Interviewer: One tyrosine stands out at this site, on a strand surrounded by the nanobody's CDR3 loop. It belongs to our target, an RNase H type-1 domain-containing protein from Bdellovibrionales.

The target sequence is: MVAYTDGASRGNPGPASIGVVIKDSQGEIVYEYARALGNQTNNYAEYSAVKKALELAVANHVTELILRSDSELMIKQMKGEYKVKSESIKQLYRDCDELRKKIKNILFEHVRREHNKRADELANLALDI

The starting nanobody is: QVQLVETGGGLVQPGGSLRLSCTASGFTFSDYWMNWVRQAPGKGLEWLSGILPRSGTTYYADSVKGRFTISRDNAKNTLYLQMNSLQPDDTAVYFCAKADDLIFFRVGFRTDEFYWGQGTQVTVSS

Predicted structure:
């Protein structure tokens, strides 16, 4: 399973949202999700999108997951390369860390924005609801 | 409490048409993304269509695009699904579904984020 996540905001903070795409091992989209978050920072939105993807993976008994995002900071924090200092982000980080431990094999991977287009489209669609 | 009551199911011949209705109560209907979902015999849930609360923008799964039309009447708290060109593989229980989030999914992918009605049976058979 491969998950693509995006957090979006119109301002930082500002109206924010998430988009999530899950593909099977054959590259077929098996789930698409979008949600508005209200006024939040961009980084809060990025972590919220990761949390949702991990929740979906755990609920569907996924044992092999690649999680992709265009947020290099968030990816490095999830890999343990950078510390999380913001209190609001710390709780989201802990939630994500607990969820990832329920997945047998997981990889966090940074991708460029042009390779994360559908998750971005979903996030922007949720801002327009 | 959230209540969704589907009506309008029945037996129809291939190529026929049917209109489903869903009456909603227990929430402010006009504020929510509303959906139709079906479950064919021995299969998982399949999301079919959704309609946004204010813009009325509609979304369709590829399996029904061009044949099904979702609509809503916010004054009557009622969601509709017009189904045309029905075929035997459209045989299923059809559910009206409320979600806070914009969700699309494929057959067999689990989600527990919808509130569901009891469903109405649609049978397409000669």
């Amino acid at each position: 399973m491969v998950a693509y996540t995006d957090g979006a905001s119109r301002g930082n903070p500002g109206p924010a949202s998430i988009g999530v795409v899950i593909k099977d091992s054959q590259g077929e989209i098996v789930y698409e999700y979008a949600r508005a978050l209200g006024n939040q920072t961009n980084n809060y939105a990025e972590y919220s999108a990761v949390k949702k993807a991990l929740e979906l993976a755990v609920a569907n008994h996924v044992t092999e997951l690649i999680l992709r995002s265009d947020s290099e900071l968030m990816i490095k924090q999830m890999k343990g390369e950078y510390k999380v200092k913001s209190e609001s982000i710390k709780q989201l980080y802990r939630d994500c860390d607990e969820l990832r431990k329920k997945i047998k094999n997981i990889l966090f991977e940074h991708v460029r924005r042009e390779h994360n287009k559908r998750a971005d489209e979903l996030a922007n669609l949720a801002l327009d609801i | 409490q959230v209540q969704l009551v589907e009506t309008g199911g029945g037996l129809v011949q291939p190529g026929g048409s049917l209109r489903l209705s869903c009456t909603a109560s227990g929430f402010t209907f006009s504020d929510y993304w509303m959906n139709w979902v079906r479950q064919a015999p021995g299969k998982g849930l399949e999301w079919l269509s959704g309609i946004l609360p204010r813009s009325g923008t509609t979304y369709y799964a590829d399996s029904v695009k061009g044949r099904f039309t979702i609509s809503r009447d916010n004054a009557k708290n009622t969601l509709y699904l017009q189904m045309n060109s029905l075929q035997p593989d459209d045989t299923a229980v059809y559910f009206c579904a409320k979600a806070d989030d914009l969700i699309f999914f494929r057959v067999g992918f689990r989600t527990d984020e919808f509130y569901w009605g009891q469903g109405t049976q649609v049978t397409v058979s000669s």

How do they meet?

Designer: Everything said here about structures and binding outcomes comes from computational prediction, not measurement. Numbering each chain sequentially, that tyrosine is target Y31, and binder I103, F105, F109 and T111 gather around it. Alongside, the backbones of binder L102, F104 and R106 hydrogen-bond to those of target A34, E32 and V30, like neighbouring strands in a sheet.

Interviewer: The starting design is our running best. What does I to N at position 103 do?

Designer: Predicted affinity decreases. Binder I103 lies against target Y31 and Y33, and with asparagine the nanobody has no reliable placement. A polar amide is probably a poor substitute for branched hydrocarbon against those rings.

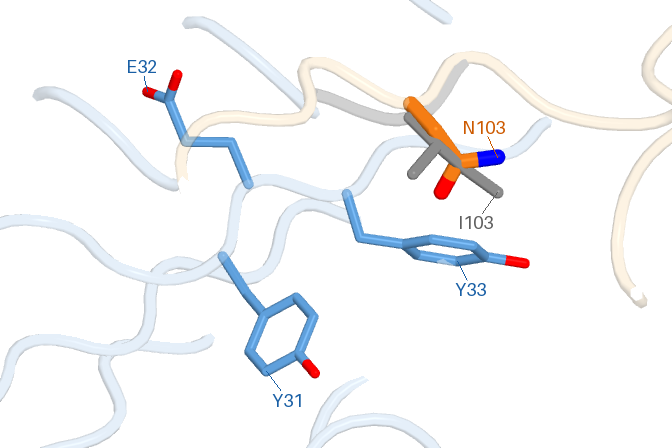
I to N at position 103, with the old side chain gray, the new one orange, and target Y31, E32 and Y33 blue. The close-ups each come from a single predicted structure, whose polar contacts are dashed; a bond that most other predictions lack is treated as absent in the text.

Interviewer: And F to S at position 109, further along CDR3?

Designer: Computed binding goes down. The phenylalanine touches target V30, Y31 and N60, a span serine is presumably too small to cover. How this design would dock is uncertain.

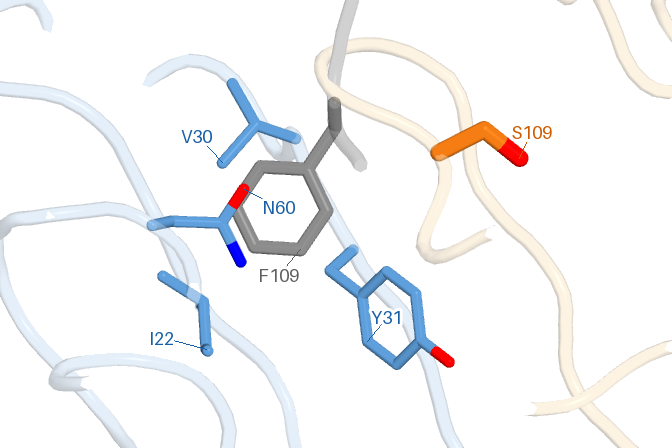
F to S at position 109, overlaid on the earlier pose, with target I22, V30, Y31 and N60.

Interviewer: What about F to R at position 105?

Designer: The predicted effect is negative. Binder F105 rests on target Y31. Arginine can stack on aromatic rings too, but its charge and flexibility may suit this spot less, and no dependable pose emerges.

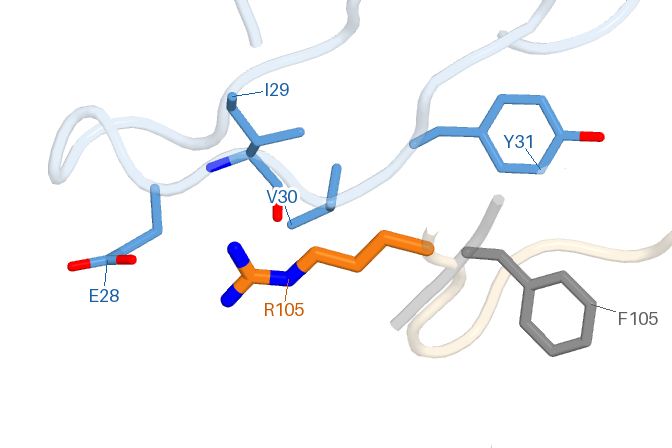
F to R at position 105, near target I29, V30 and Y31.

Interviewer: How does T to Y at position 111 fare?

Designer: It is inferior by the score. The threonine both touches target Y31 and hydrogen-bonds to it. Tyrosine carries its hydroxyl much further out, perhaps too far, though the new arrangement is unresolved.

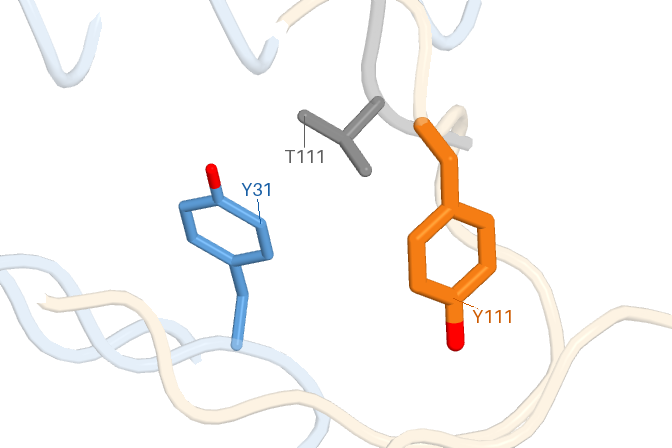
T to Y at position 111, beside target Y31.

Interviewer: And F to Y at position 104?

Designer: That mutation is predicted to diminish binding. Binder F104 pairs its backbone with target E32 and leans against that residue. The added hydroxyl may be unwelcome, but there is no trustworthy pose to show why.

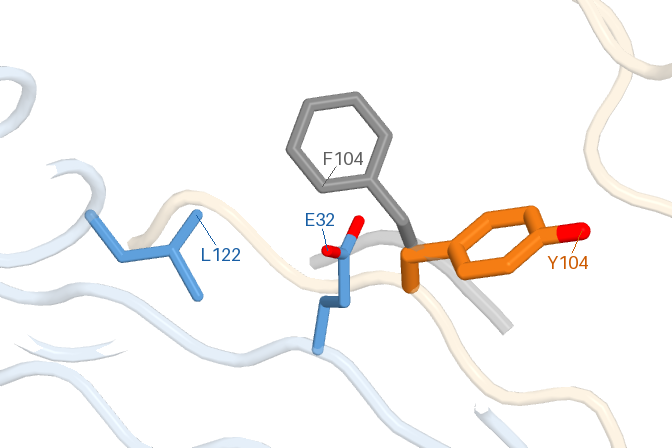
F to Y at position 104, with target E32 and L122.

Interviewer: What about F to L at position 104?

Designer: Computed binding goes down, and the docking becomes uncertain. Leucine is hydrophobic and offers target E32 the same backbone groups, so phenylalanine's shape seems to matter.

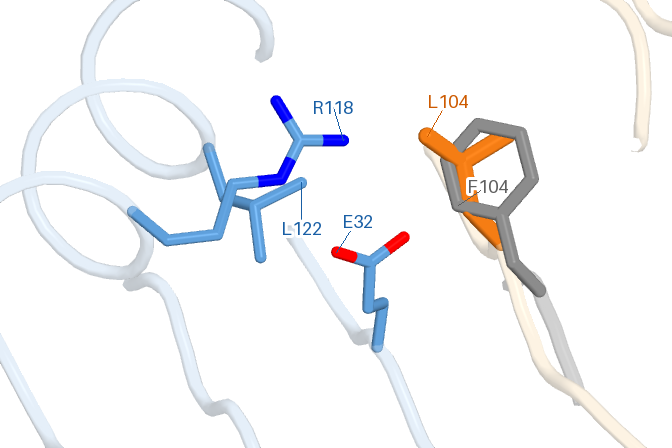
F to L at position 104, with target E32, R118 and L122.

Interviewer: Over in CDR2, what comes of L to F at position 52?

Designer: Predicted affinity is about unchanged. Leucine touches target I129, while phenylalanine also reaches target L125 on the nearby helix. The extra contact brings no evident benefit, so the running best keeps leucine.

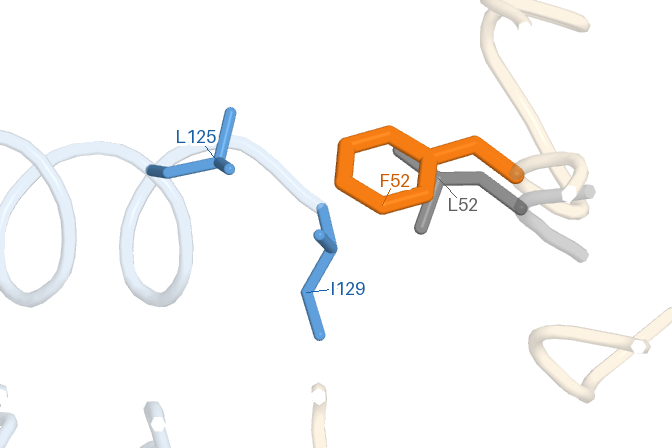
L to F at position 52, beside target L125 and I129.

Interviewer: Back in CDR3, F to T at position 105?

Designer: Predicted affinity decreases. The binder gives up a ring that lies on target Y31, and its placement becomes unclear. Threonine probably offers too little surface to replace it.

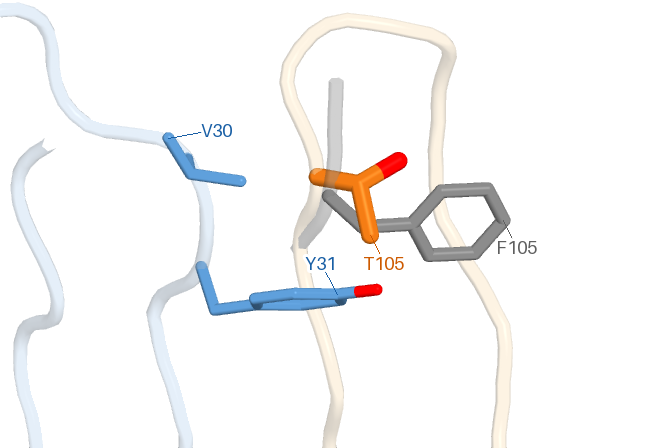
F to T at position 105, with target V30 and Y31.

Interviewer: What happens with R to V at position 106?

Designer: The predicted effect is roughly neutral, so arginine stays. It hydrogen-bonds to the backbones of target I29 and V30 and touches V30, whereas valine touches target Y31. Binder F105 shifts from target Y31 to I29, and binder I103 loses target Y33. Meanwhile, binder L102 and F104 gain target A126 and L125, respectively. These gains and losses may cancel.

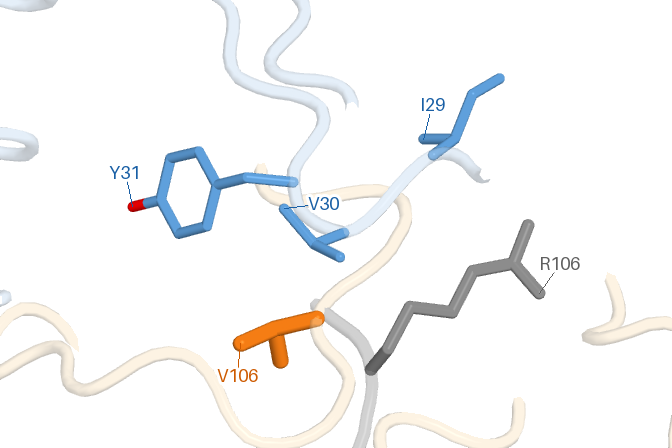
R to V at position 106, with target I29, V30 and Y31.

Interviewer: And F to N at position 104?

Designer: This design is inferior by the score. The pairing with target E32 gives way to an uncertain pose. With tyrosine, leucine and asparagine all falling short, I infer a preference for a plain aromatic ring.

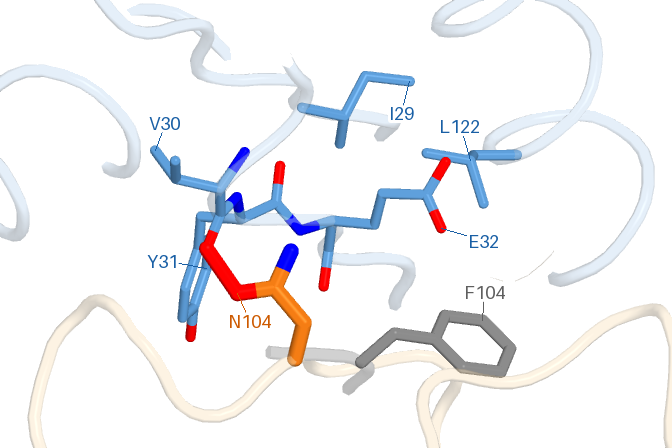
F to N at position 104, with target Y31, E32 and L122.

Interviewer: How about L to W at position 102?

Designer: Computed binding goes down. Binder L102 bonds to the backbone of target A34 and nestles among A34, L125 and I129. Tryptophan may be too bulky for that space between strand and helix, although its position cannot be pinned down.

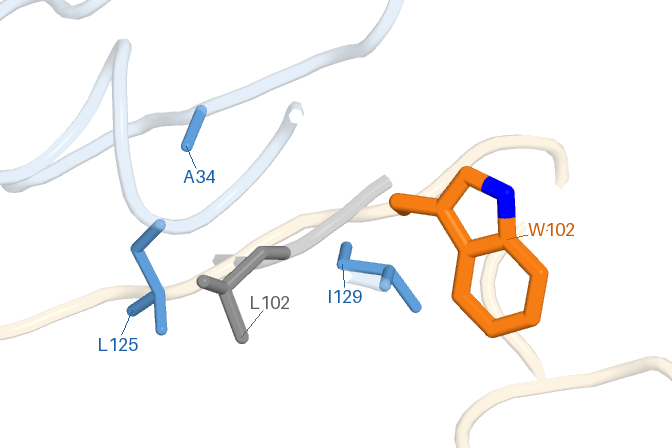
L to W at position 102, overlaid on the earlier pose, with target A34, L125 and I129.

Interviewer: What does I to P at position 103 do?

Designer: Its predicted effect is negative. Isoleucine's fit against target Y31 and Y33 has no clear replacement. Proline also restricts the backbone, which could disturb the strand pairing on either side.

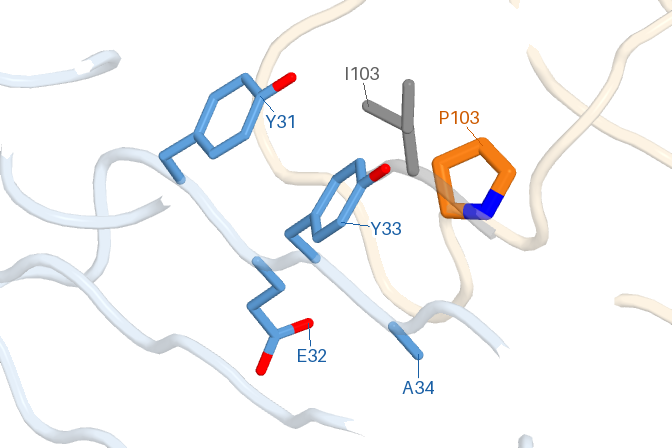
I to P at position 103, with target Y31, E32, Y33 and A34.

Interviewer: And E to D at position 113, near the end of CDR3?

Designer: Predicted affinity increases, and this design becomes the running best. Aspartate keeps glutamate's salt bridge to target K52 and adds a hydrogen bond to target Y31. Binder F109 also gains contact with target M1 and L56. The shorter side chain may let the loop settle closer while preserving the charge pair.

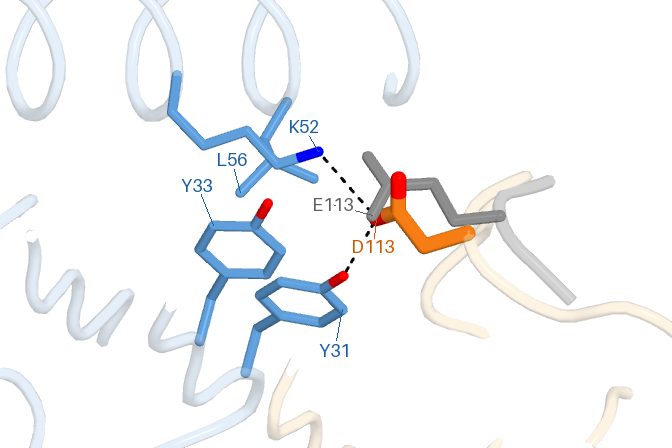
E to D at position 113, with target Y31, Y33, K52 and L56.

Interviewer: With D113 carried forward, what about I to P at position 103?

Designer: Computed binding goes down sharply against the new running best. Again the side chain facing target Y31 and Y33 is replaced, and no convincing pose results. Aspartate apparently does not make proline tolerable.

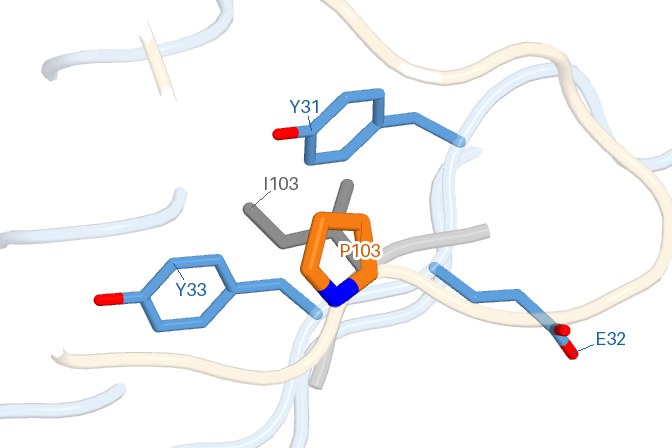
I to P at position 103, with target Y31, E32 and Y33.

Interviewer: In CDR1, what does F to V at position 29 do?

Designer: It is predicted to boost binding greatly, and joins the running best. Neither phenylalanine nor valine here makes steady contact with the target, so the contacts do not explain the gain. An indirect effect on the binder's loops is only a possibility.

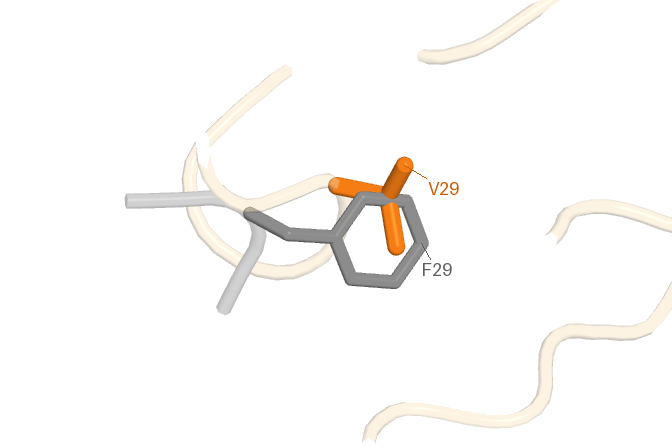
F to V at position 29, with no target residue close enough to be drawn.

Interviewer: Where does that leave us?

Designer: The best design overall combines E to D at position 113 with F to V at position 29. It is far superior to the start by the score, and its interface is predicted with moderate confidence.

Its sequence is: QVQLVETGGGLVQPGGSLRLSCTASGFTVSDYWMNWVRQAPGKGLEWLSGILPRSGTTYYADSVKGRFTISRDNAKNTLYLQMNSLQPDDTAVYFCAKADDLIFFRVGFRTDDFYWGQGTQVTVSS

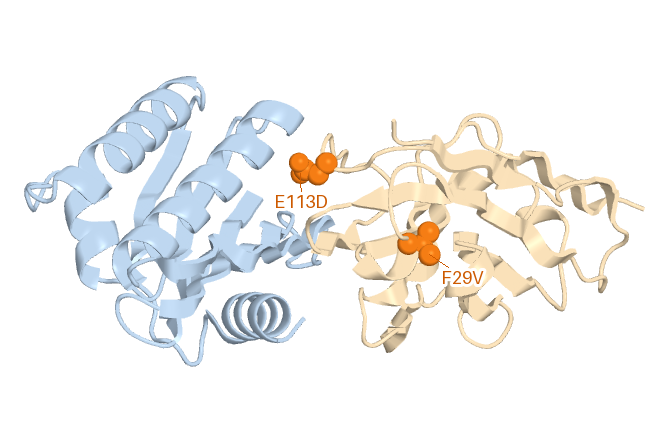
The whole final complex, with the target pale blue, the binder pale orange and the side chains that differ from the start as orange spheres.

Interviewer: So what does this target want from a binder?

Designer: The predictions favor a CDR3 that pairs its backbone with target V30, E32 and A34 while enclosing target Y31. On the binder, that means medium-sized hydrophobic side chains at L102 and I103, aromatic rings at F104, F105 and F109, a small hydrogen-bonding residue at T111, and a short acid at D113 facing target K52. They also favor valine at binder position 29, for reasons unknown.

In the final model, binder D101 hydrogen-bonds to target Y33, and binder P53 and R54 meet target I129, though no mutation tests those roles. Binder positions 52 and 106 each tolerate the alternative tried. The predictions argue against asparagine or proline at 103, bulky rings at 102 or 111, and giving up the phenylalanines at 104, 105 or 109, even for tyrosine at 104.